# Designing a minibinder against a DUF4279 domain

The target was a DUF4279 domain-containing protein from Xanthomonadaceae: MMSSEPHLTSDNFCSIAIYLYGNSISLESVSALLGLTPTRSRNRGDVRVTSSGSEVVQKIGFWEYRVKVNVDQASSSLFELMDLVKCDSLLGQAGIEKAELDIFVPLESGDSESGFSMEMPSGFLARLSKLGFDVVVTSR

The starting design was a minibinder of 65 residues: MATITVQIGQEEQEFKVKEEDIDKAVAIVEELRAESPAPVSVSYDEEGLKNPENRERLRDAALAR

A model of the two together, with the target as the first chain:
Amino acid sequence: MMSSEPHLTSDNFCSIAIYLYGNSISLESVSALLGLTPTRSRNRGDVRVTSSGSEVVQKIGFWEYRVKVNVDQASSSLFELMDLVKCDSLLGQAGIEKAELDIFVPLESGDSESGFSMEMPSGFLARLSKLGFDVVVTSR
Amino acid sequence: MATITVQIGQEEQEFKVKEEDIDKAVAIVEELRAESPAPVSVSYDEEGLKNPENRERLRDAALAR
């Protein structure tokens, strides 16, 4: 069962995330730099207790802003997400050591007759490079 | 006692478990994997996790196999 959603849309979703990390990343500074509230973030050294009562230690700090989008709107959603980023460069600011644009496509989303496609025009790619982004695409 | 590192994308998380409690380690990996769609891998100190079957179970949990 790949979806339990109550709404009438198909299960053709992917996710797109801005994923920033660093050993000395400042989560408040990243949020202020981007003007965004992260969907997930953790400091290096944060300790969590799992449902089984075990301690899990965060080994590197990260800041994530992830959105779930319909695959039919993947390109426009990507452009809209990146329009929220107003700075010219990320690396070396707020303790950011690496930036990833993370695109996750569940296997069932690629099973549709039209499949999955995402456009990244050359000007957009140049902007991602200037910002310092690597692009990571995962399908599983 | 093994130290298990779970990498989810570039996120790394660490916990400790006795090898006899491998079922618990598998459950922890599964819980952490569910938090993100990013690729998951595990590593461990070989002295703390010696049984090849337990190593395979842990890797399978990370890969959802």

The site lay mostly on the target's strands. The binder's second strand paired with the backbone of target Val57 and Lys59, while its first helix ran past target Arg42, Arg48 and the turn from Thr50 to Ser54. Binder loops reached target Tyr21, Glu100, Phe104 and Arg140.

All structures and effects on binding were computed, and none was tested by experiment. Each round altered the template, meaning the best design up to that point.

## The loops and the pairing strand

Round 1 combined Q10L and A38K. Binder Gln10 had rested against target Tyr21 and hydrogen-bonded to Glu100, while Ala38 had made a backbone hydrogen bond to target Arg140. The pair was predicted to give a better binder and became the template. Leu10 lay against target Tyr21, Lys98 and Glu100. Lys38 kept the backbone bond, touched target Tyr19 and formed salt bridges with Glu100 and Asp102. Either the added nonpolar contact or the charge pairing could have helped.

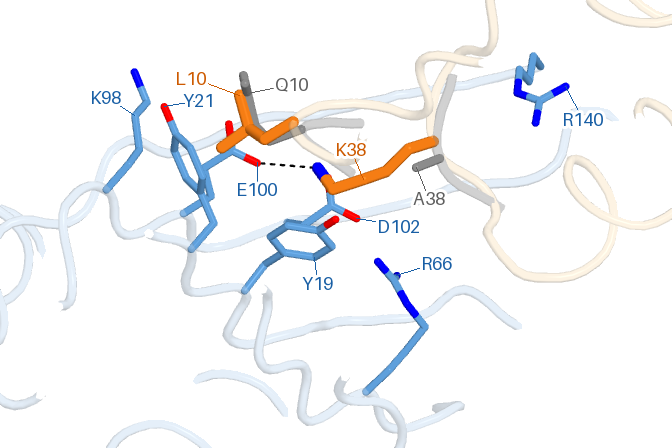
Q10L and A38K near target Tyr19, Tyr21, Lys98, Glu100 and Asp102, with old side chains gray, new ones orange and target residues blue. In every panel, a dashed line is a polar contact in that particular model; the description keeps to bonds found in a majority of the models.

Round 2 tried K18E, at a binder loop position with no steady target contact. The modelled binding was essentially unchanged, and the template stayed. Glu18 made no steady contact either, which probably explained why reversing the charge mattered so little.

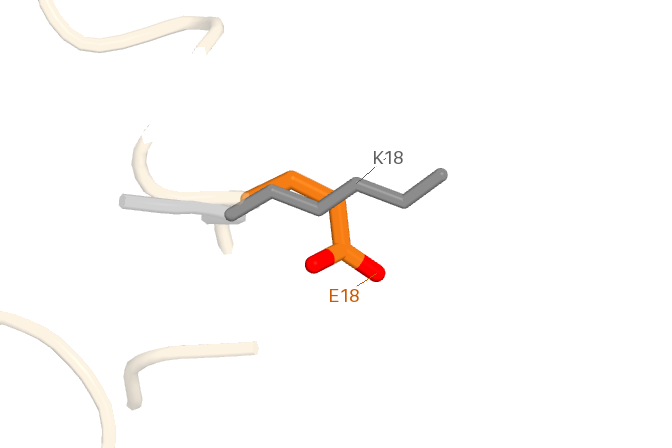
K18E, with no target residue close enough to be drawn.

Round 3 introduced L10D and K38D, replacing the leucine beside target Tyr21 and the lysine paired with target Glu100 and Asp102. The binder was expected to bind far less tightly, and both changes were dropped. No reliable bound arrangement emerged. Placing carboxylates near the target's acidic patch plausibly caused repulsion.

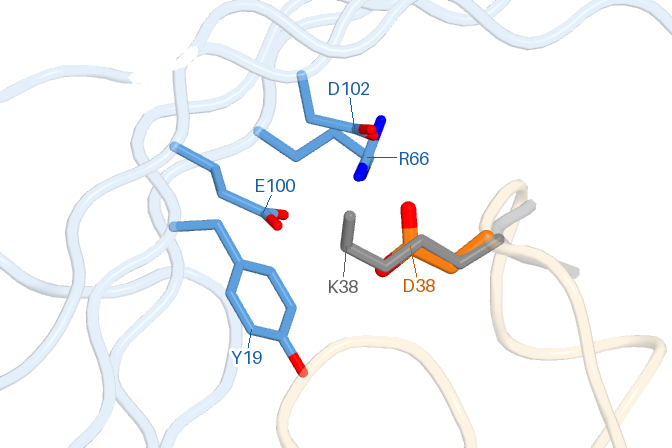
K38D laid onto the earlier design's pose, near target Tyr19, Arg66, Glu100 and Asp102.

Round 4 made Q13N and D23E. Binder Gln13 had hydrogen-bonded to target Arg48 and touched Val56 and Gln58, whereas Asp23 had no steady partner. The pair produced tighter predicted binding and was carried forward. The shorter Asn13 retained target Arg48 and Val56 but lost Gln58, and Glu23 found no partner. These contacts did not explain the gain.

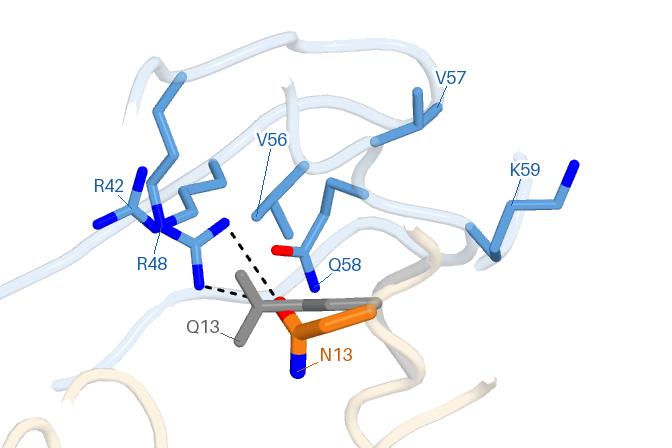
Q13N beside target Arg48, Val56 and Gln58.

Round 5 paired P37G with K38D. Binder Pro37 had sat against target Arg66 and Phe104, and Lys38 had bridged to the acidic patch. Together the changes appeared in the model to disfavor binding strongly, and they were discarded. The binder could not be placed with confidence. Glycine would remove the ring's contact surface and loosen the loop, while aspartate would face like charges, so either might have been responsible.

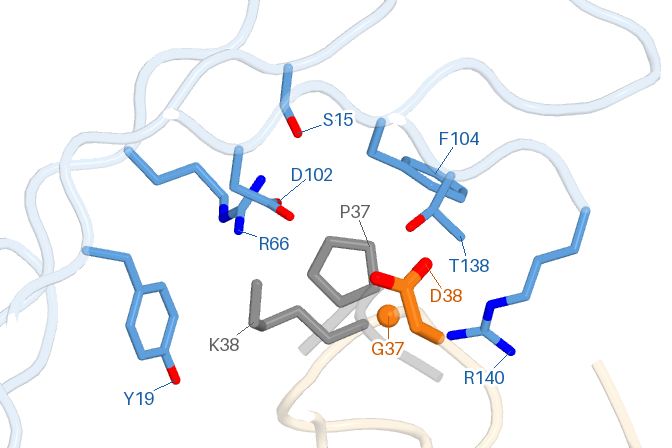
P37G and K38D laid onto the earlier design's pose, near target Arg66, Asp102, Phe104 and Arg140.

## The strand and the helix

Round 6 tested E11Y and E35D. Binder Glu11 had hydrogen-bonded to target Tyr19, touched Phe62 and paired with Arg40; Glu35 had formed salt bridges with target Arg42 and Arg48. The result was predicted to be a much poorer binder than the template, which was retained. Tyr11 touched target Tyr21 and Phe62, and the shorter Asp35 switched to target Arg40. Leaving the other arginines without their acidic partner probably contributed.

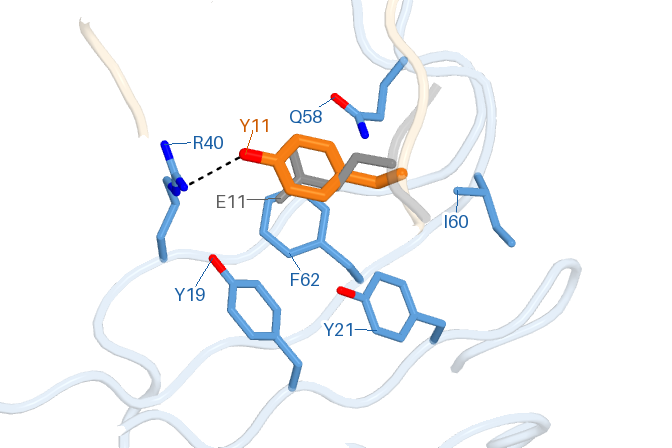
E11Y among target Tyr19, Tyr21, Arg40 and Phe62.

Round 7 brought in E14Q and E31N. Binder Glu14 had formed a salt bridge with target Lys59, and Glu31 had touched target Thr50 while hydrogen-bonding to the side chain and backbone of Ser51. The changes weakened predicted binding and were set aside. Gln14 preserved the backbone pairing with target Val57 but lost the salt bridge, and Asn31 had no steady contact. Both losses were plausible causes.

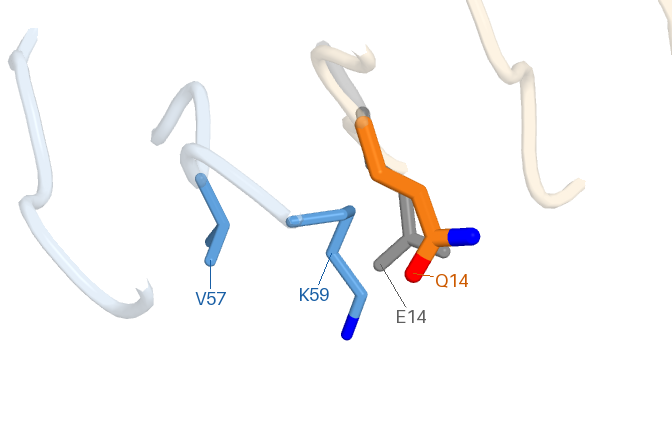
E14Q beside target Val57 and Lys59.

Round 8 made the single change E31H, again replacing the glutamate at target Thr50 and Ser51. The binder was expected to bind much less tightly, so Glu31 stayed. His31 held no steady contact. The glutamate's reach and its ability to accept hydrogen bonds from the turn seemed hard to reproduce with a ring.

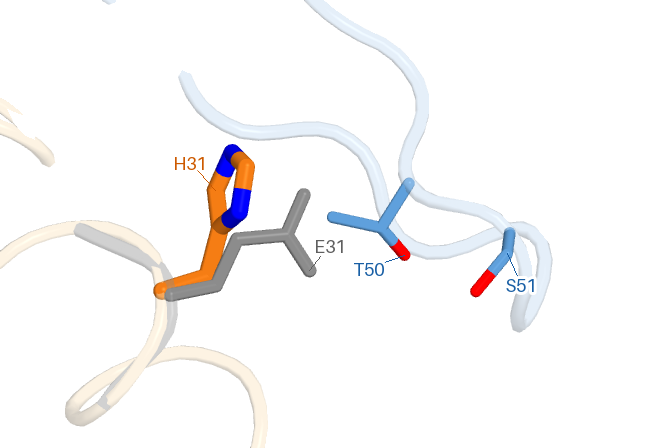
E31H near target Thr50 and Ser51.

## The helix at the serine-rich turn

Round 9 tried I28A, where the binder's isoleucine had lain against target Thr50 and Ser54. This produced tighter computed binding, and the variant became the template. Ala28 still touched target Thr50. Binder Phe15 now reached target Ser54, and binder Lys24 gained contact with target Ser52, including a backbone hydrogen bond. Removing bulk may have let the turn settle against the binder.

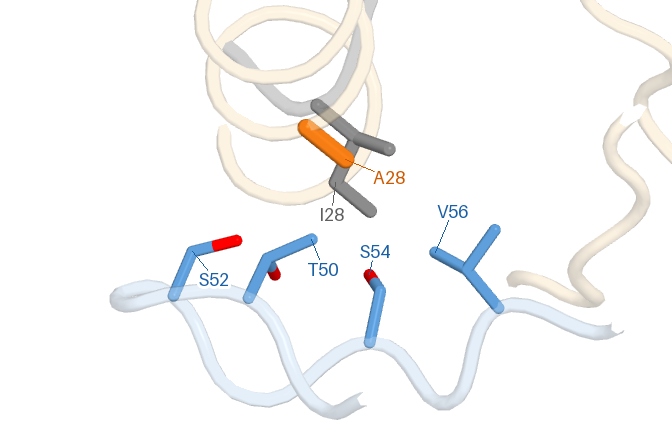
I28A facing target Thr50, Ser52, Ser54 and Val56.

Round 10 followed with A28V, replacing the alanine that touched target Thr50. On its own, this appeared neutral for predicted binding, and Ala28 was kept. Val28 also touched target Thr50, although the contacts just gained by binder Phe15 and Lys24 disappeared. Those contacts were therefore unlikely to be the whole explanation for alanine's advantage over isoleucine; side-chain size may have mattered more.

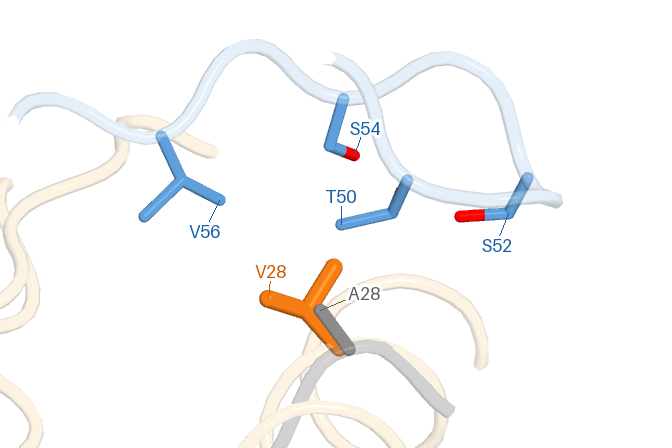
A28V near target Thr50, Ser52 and Ser54.

Round 11 combined A28Y and E35Q, altering the alanine at target Thr50 and the glutamate paired with target Arg42 and Arg48. The pair was predicted to leave a far poorer binder and was not adopted. Tyr28 hydrogen-bonded to target Arg48 and touched Thr50 and Val56, but Gln35 had no steady partner. Crowding at the turn, the lost salt bridges, or both could have outweighed the ring's new contacts.

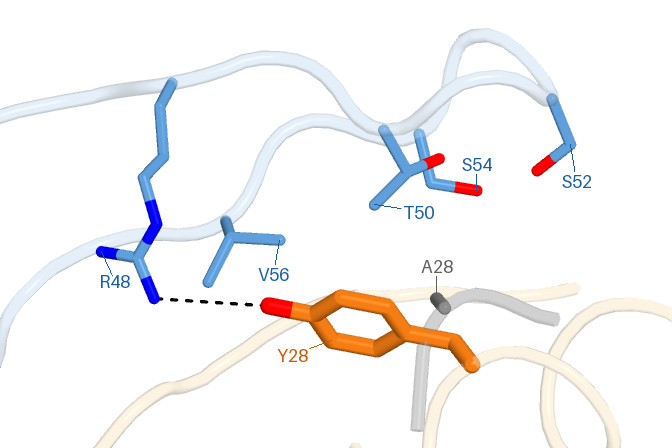
A28Y among target Arg48, Thr50 and Val56.

Round 12 applied E14R and E31I to the binder glutamates that had engaged target Lys59 and Ser51, respectively. Modelled binding weakened, and the template stood. Arg14 kept the strand pairing but put a positive charge beside target Lys59. Ile31 touched target Thr50, yet its side chain could not hydrogen-bond to Ser51. Each change removed a polar interaction that had probably been useful.

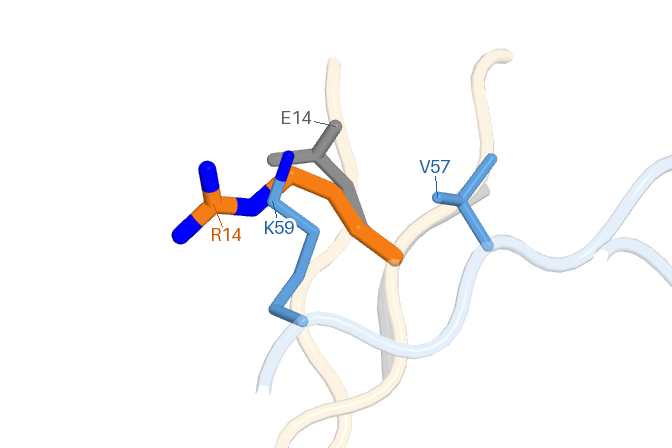
E14R beside target Val57 and Lys59.

Round 13 tested A28T at the binder's contact with target Thr50. The variant was expected to bind about as tightly, so alanine remained. Thr28 hydrogen-bonded to target Ser52 and Ser54, while binder Lys24 lost its backbone bond to Ser52. As with valine, a modest side chain seemed to fit, and the new hydrogen bonds brought no evident net benefit.

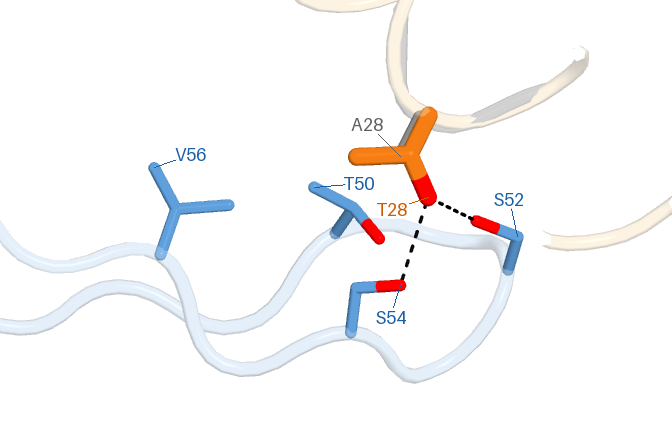
A28T near target Thr50, Ser52 and Ser54.

## The strand's side chains and the helix face

Round 14 made E11K, replacing the binder glutamate that engaged target Tyr19 and Arg40. This produced looser predicted binding and was not kept. Lys11 lay against target Tyr19, Tyr21 and Phe62, but it lost the hydrogen bond and brought a like charge close to Arg40. The site appeared to prefer an acid despite its aromatic lining.

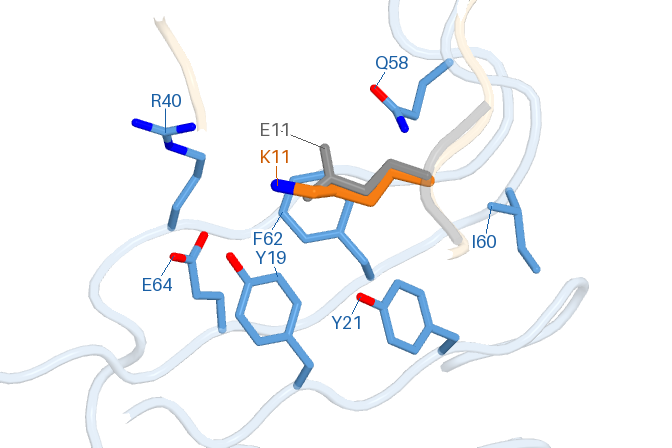
E11K among target Tyr19, Tyr21, Arg40 and Phe62.

Round 15 joined E14D with E35V, at the binder's salt bridges to target Lys59 and to target Arg42 and Arg48. In the prediction, the pair strongly disfavored binding, and it was dropped. The binder shifted on the target. Asp14 kept its backbone pairing but lost the salt bridge, perhaps for lack of reach, and Val35 made no steady contact. Losing charge pairs on both strand and helix may have unsettled the interface.

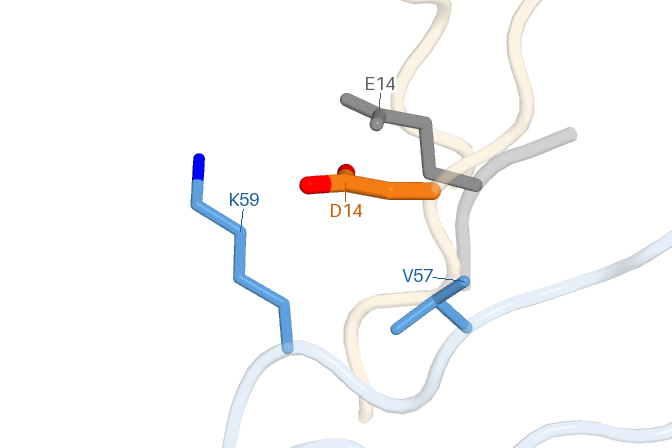
E14D beside target Val57 and Lys59.

Round 16 tried K24L, where the binder's lysine had touched target Ser52 and Gly53. It was predicted to leave binding about the same, and Lys24 stayed. Leu24 lost that close fit but kept the backbone hydrogen bond to target Ser52, suggesting that the lysine side chain contributed little.

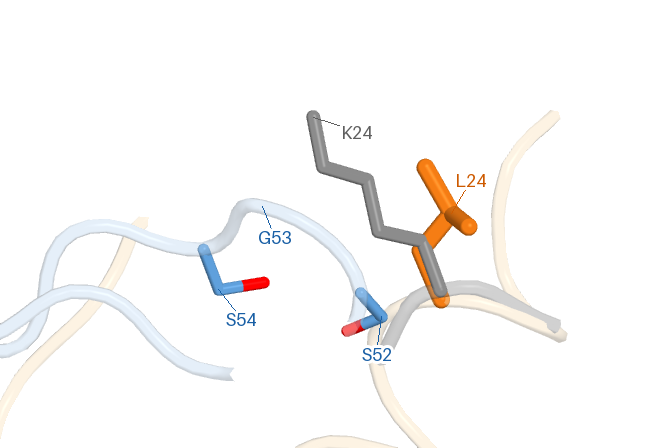
K24L near target Ser52, Gly53 and Ser54.

Round 17 introduced E11W and F15Y. Binder Glu11 had bonded to target Tyr19 and Arg40, and Phe15 had rested on target Ser54 and Val56. Computed binding weakened greatly, and neither change was retained. Trp11 touched target Tyr19, Tyr21, Arg40 and Phe62 without the glutamate's hydrogen bond or salt bridge. Tyr15 kept the phenylalanine's contacts, making position 11 the likelier source of the loss.

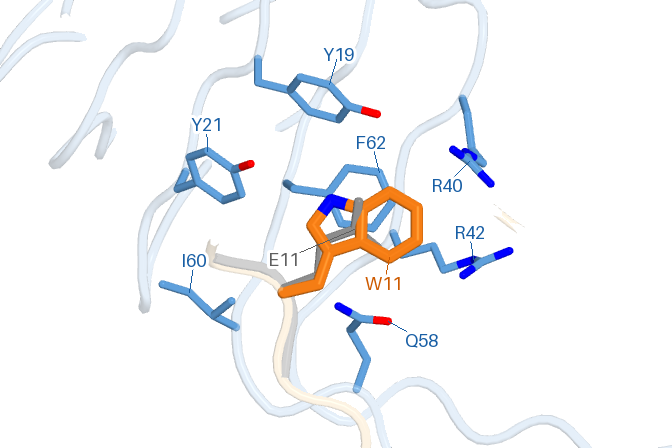
E11W among target Tyr19, Tyr21, Arg40 and Phe62.

Round 18 paired F15Y with N13H. Binder Phe15 had touched target Ser54 and Val56, while Asn13 had touched Val56 and hydrogen-bonded to target Arg48. The binder was expected to bind about as tightly, and the template was unchanged. His13 hydrogen-bonded to target Gln58 instead, and Tyr15 preserved the ring's contacts. This apparent tolerance of tyrosine further implicated tryptophan in the previous round.

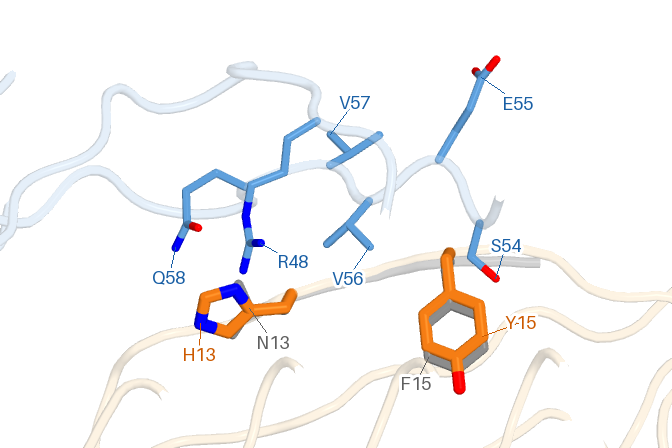
N13H and F15Y near target Arg48, Ser54, Val56 and Gln58.

Round 19 made E31D and S36K. Binder Glu31 had bonded to target Ser51, and Ser36 had made a backbone hydrogen bond to target Arg140. The pair produced looser modelled binding and was left out. Asp31 hydrogen-bonded to target Thr50, Ser51 and Ser52, but binder Lys24 lost its hold on Ser52. Lys36 touched target Tyr19, lost the Arg140 bond and approached Arg40 and Arg66. Repulsion was a plausible cause, although the aspartate's effect was not isolated.

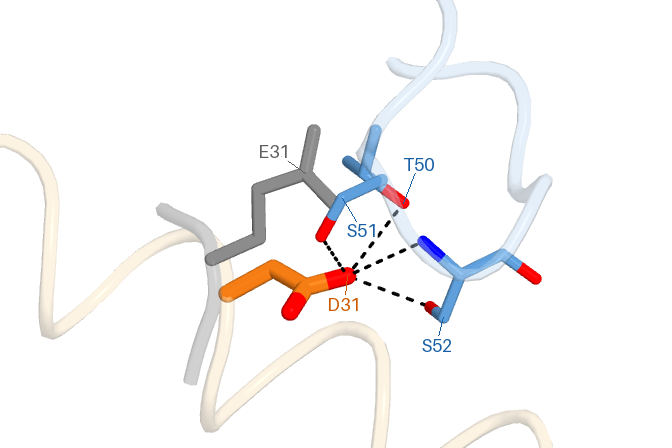
E31D beside target Thr50, Ser51 and Ser52.

## What the target asked of a binder

The best design was the template from round 9, carrying Q10L, Q13N, D23E, I28A and A38K: MATITVQIGLEENEFKVKEEDIEKAVAAVEELRAESPKPVSVSYDEEGLKNPENRERLRDAALAR

It had a confidently modelled interface and was predicted to bind far better than the starting design.

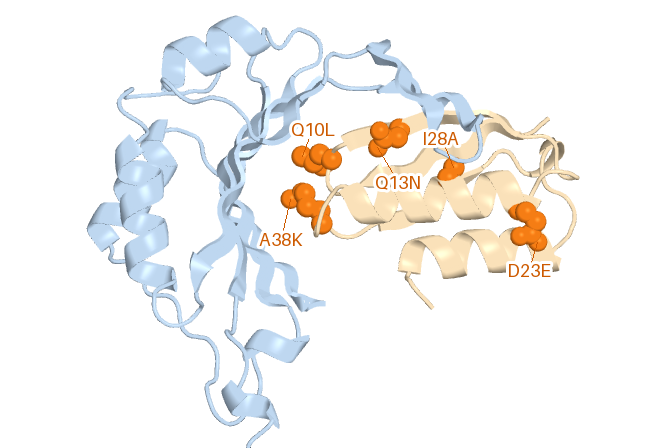
The final complex, with the target pale blue, the binder pale orange and side chains that differ from the start as orange spheres.

The predictions favored a binder strand paired through residues 12 and 14 with target Lys59 and Val57, supported by well-placed glutamates. Binder Glu11 met target Tyr19 and Arg40, Glu14 met Lys59, Glu31 met Ser51, and Glu35 met Arg42 and Arg48. Every variant replacing any of these fared worse, though only positions 11 and 31 were tested alone.

They also favored a small side chain at binder position 28, with alanine, valine and threonine comparable. The preferred loops placed Leu10 against target Tyr21, Pro37 against Phe104 and Lys38 at Glu100 and Asp102, although these were never tested separately. Binder positions 13, 15, 18 and 24 appeared to tolerate some variation.

The models argued against bulk at the turn, acids facing the target's acidic patch, positive charges beside its arginines or Lys59, and aromatic rings in place of the binder's interface glutamates.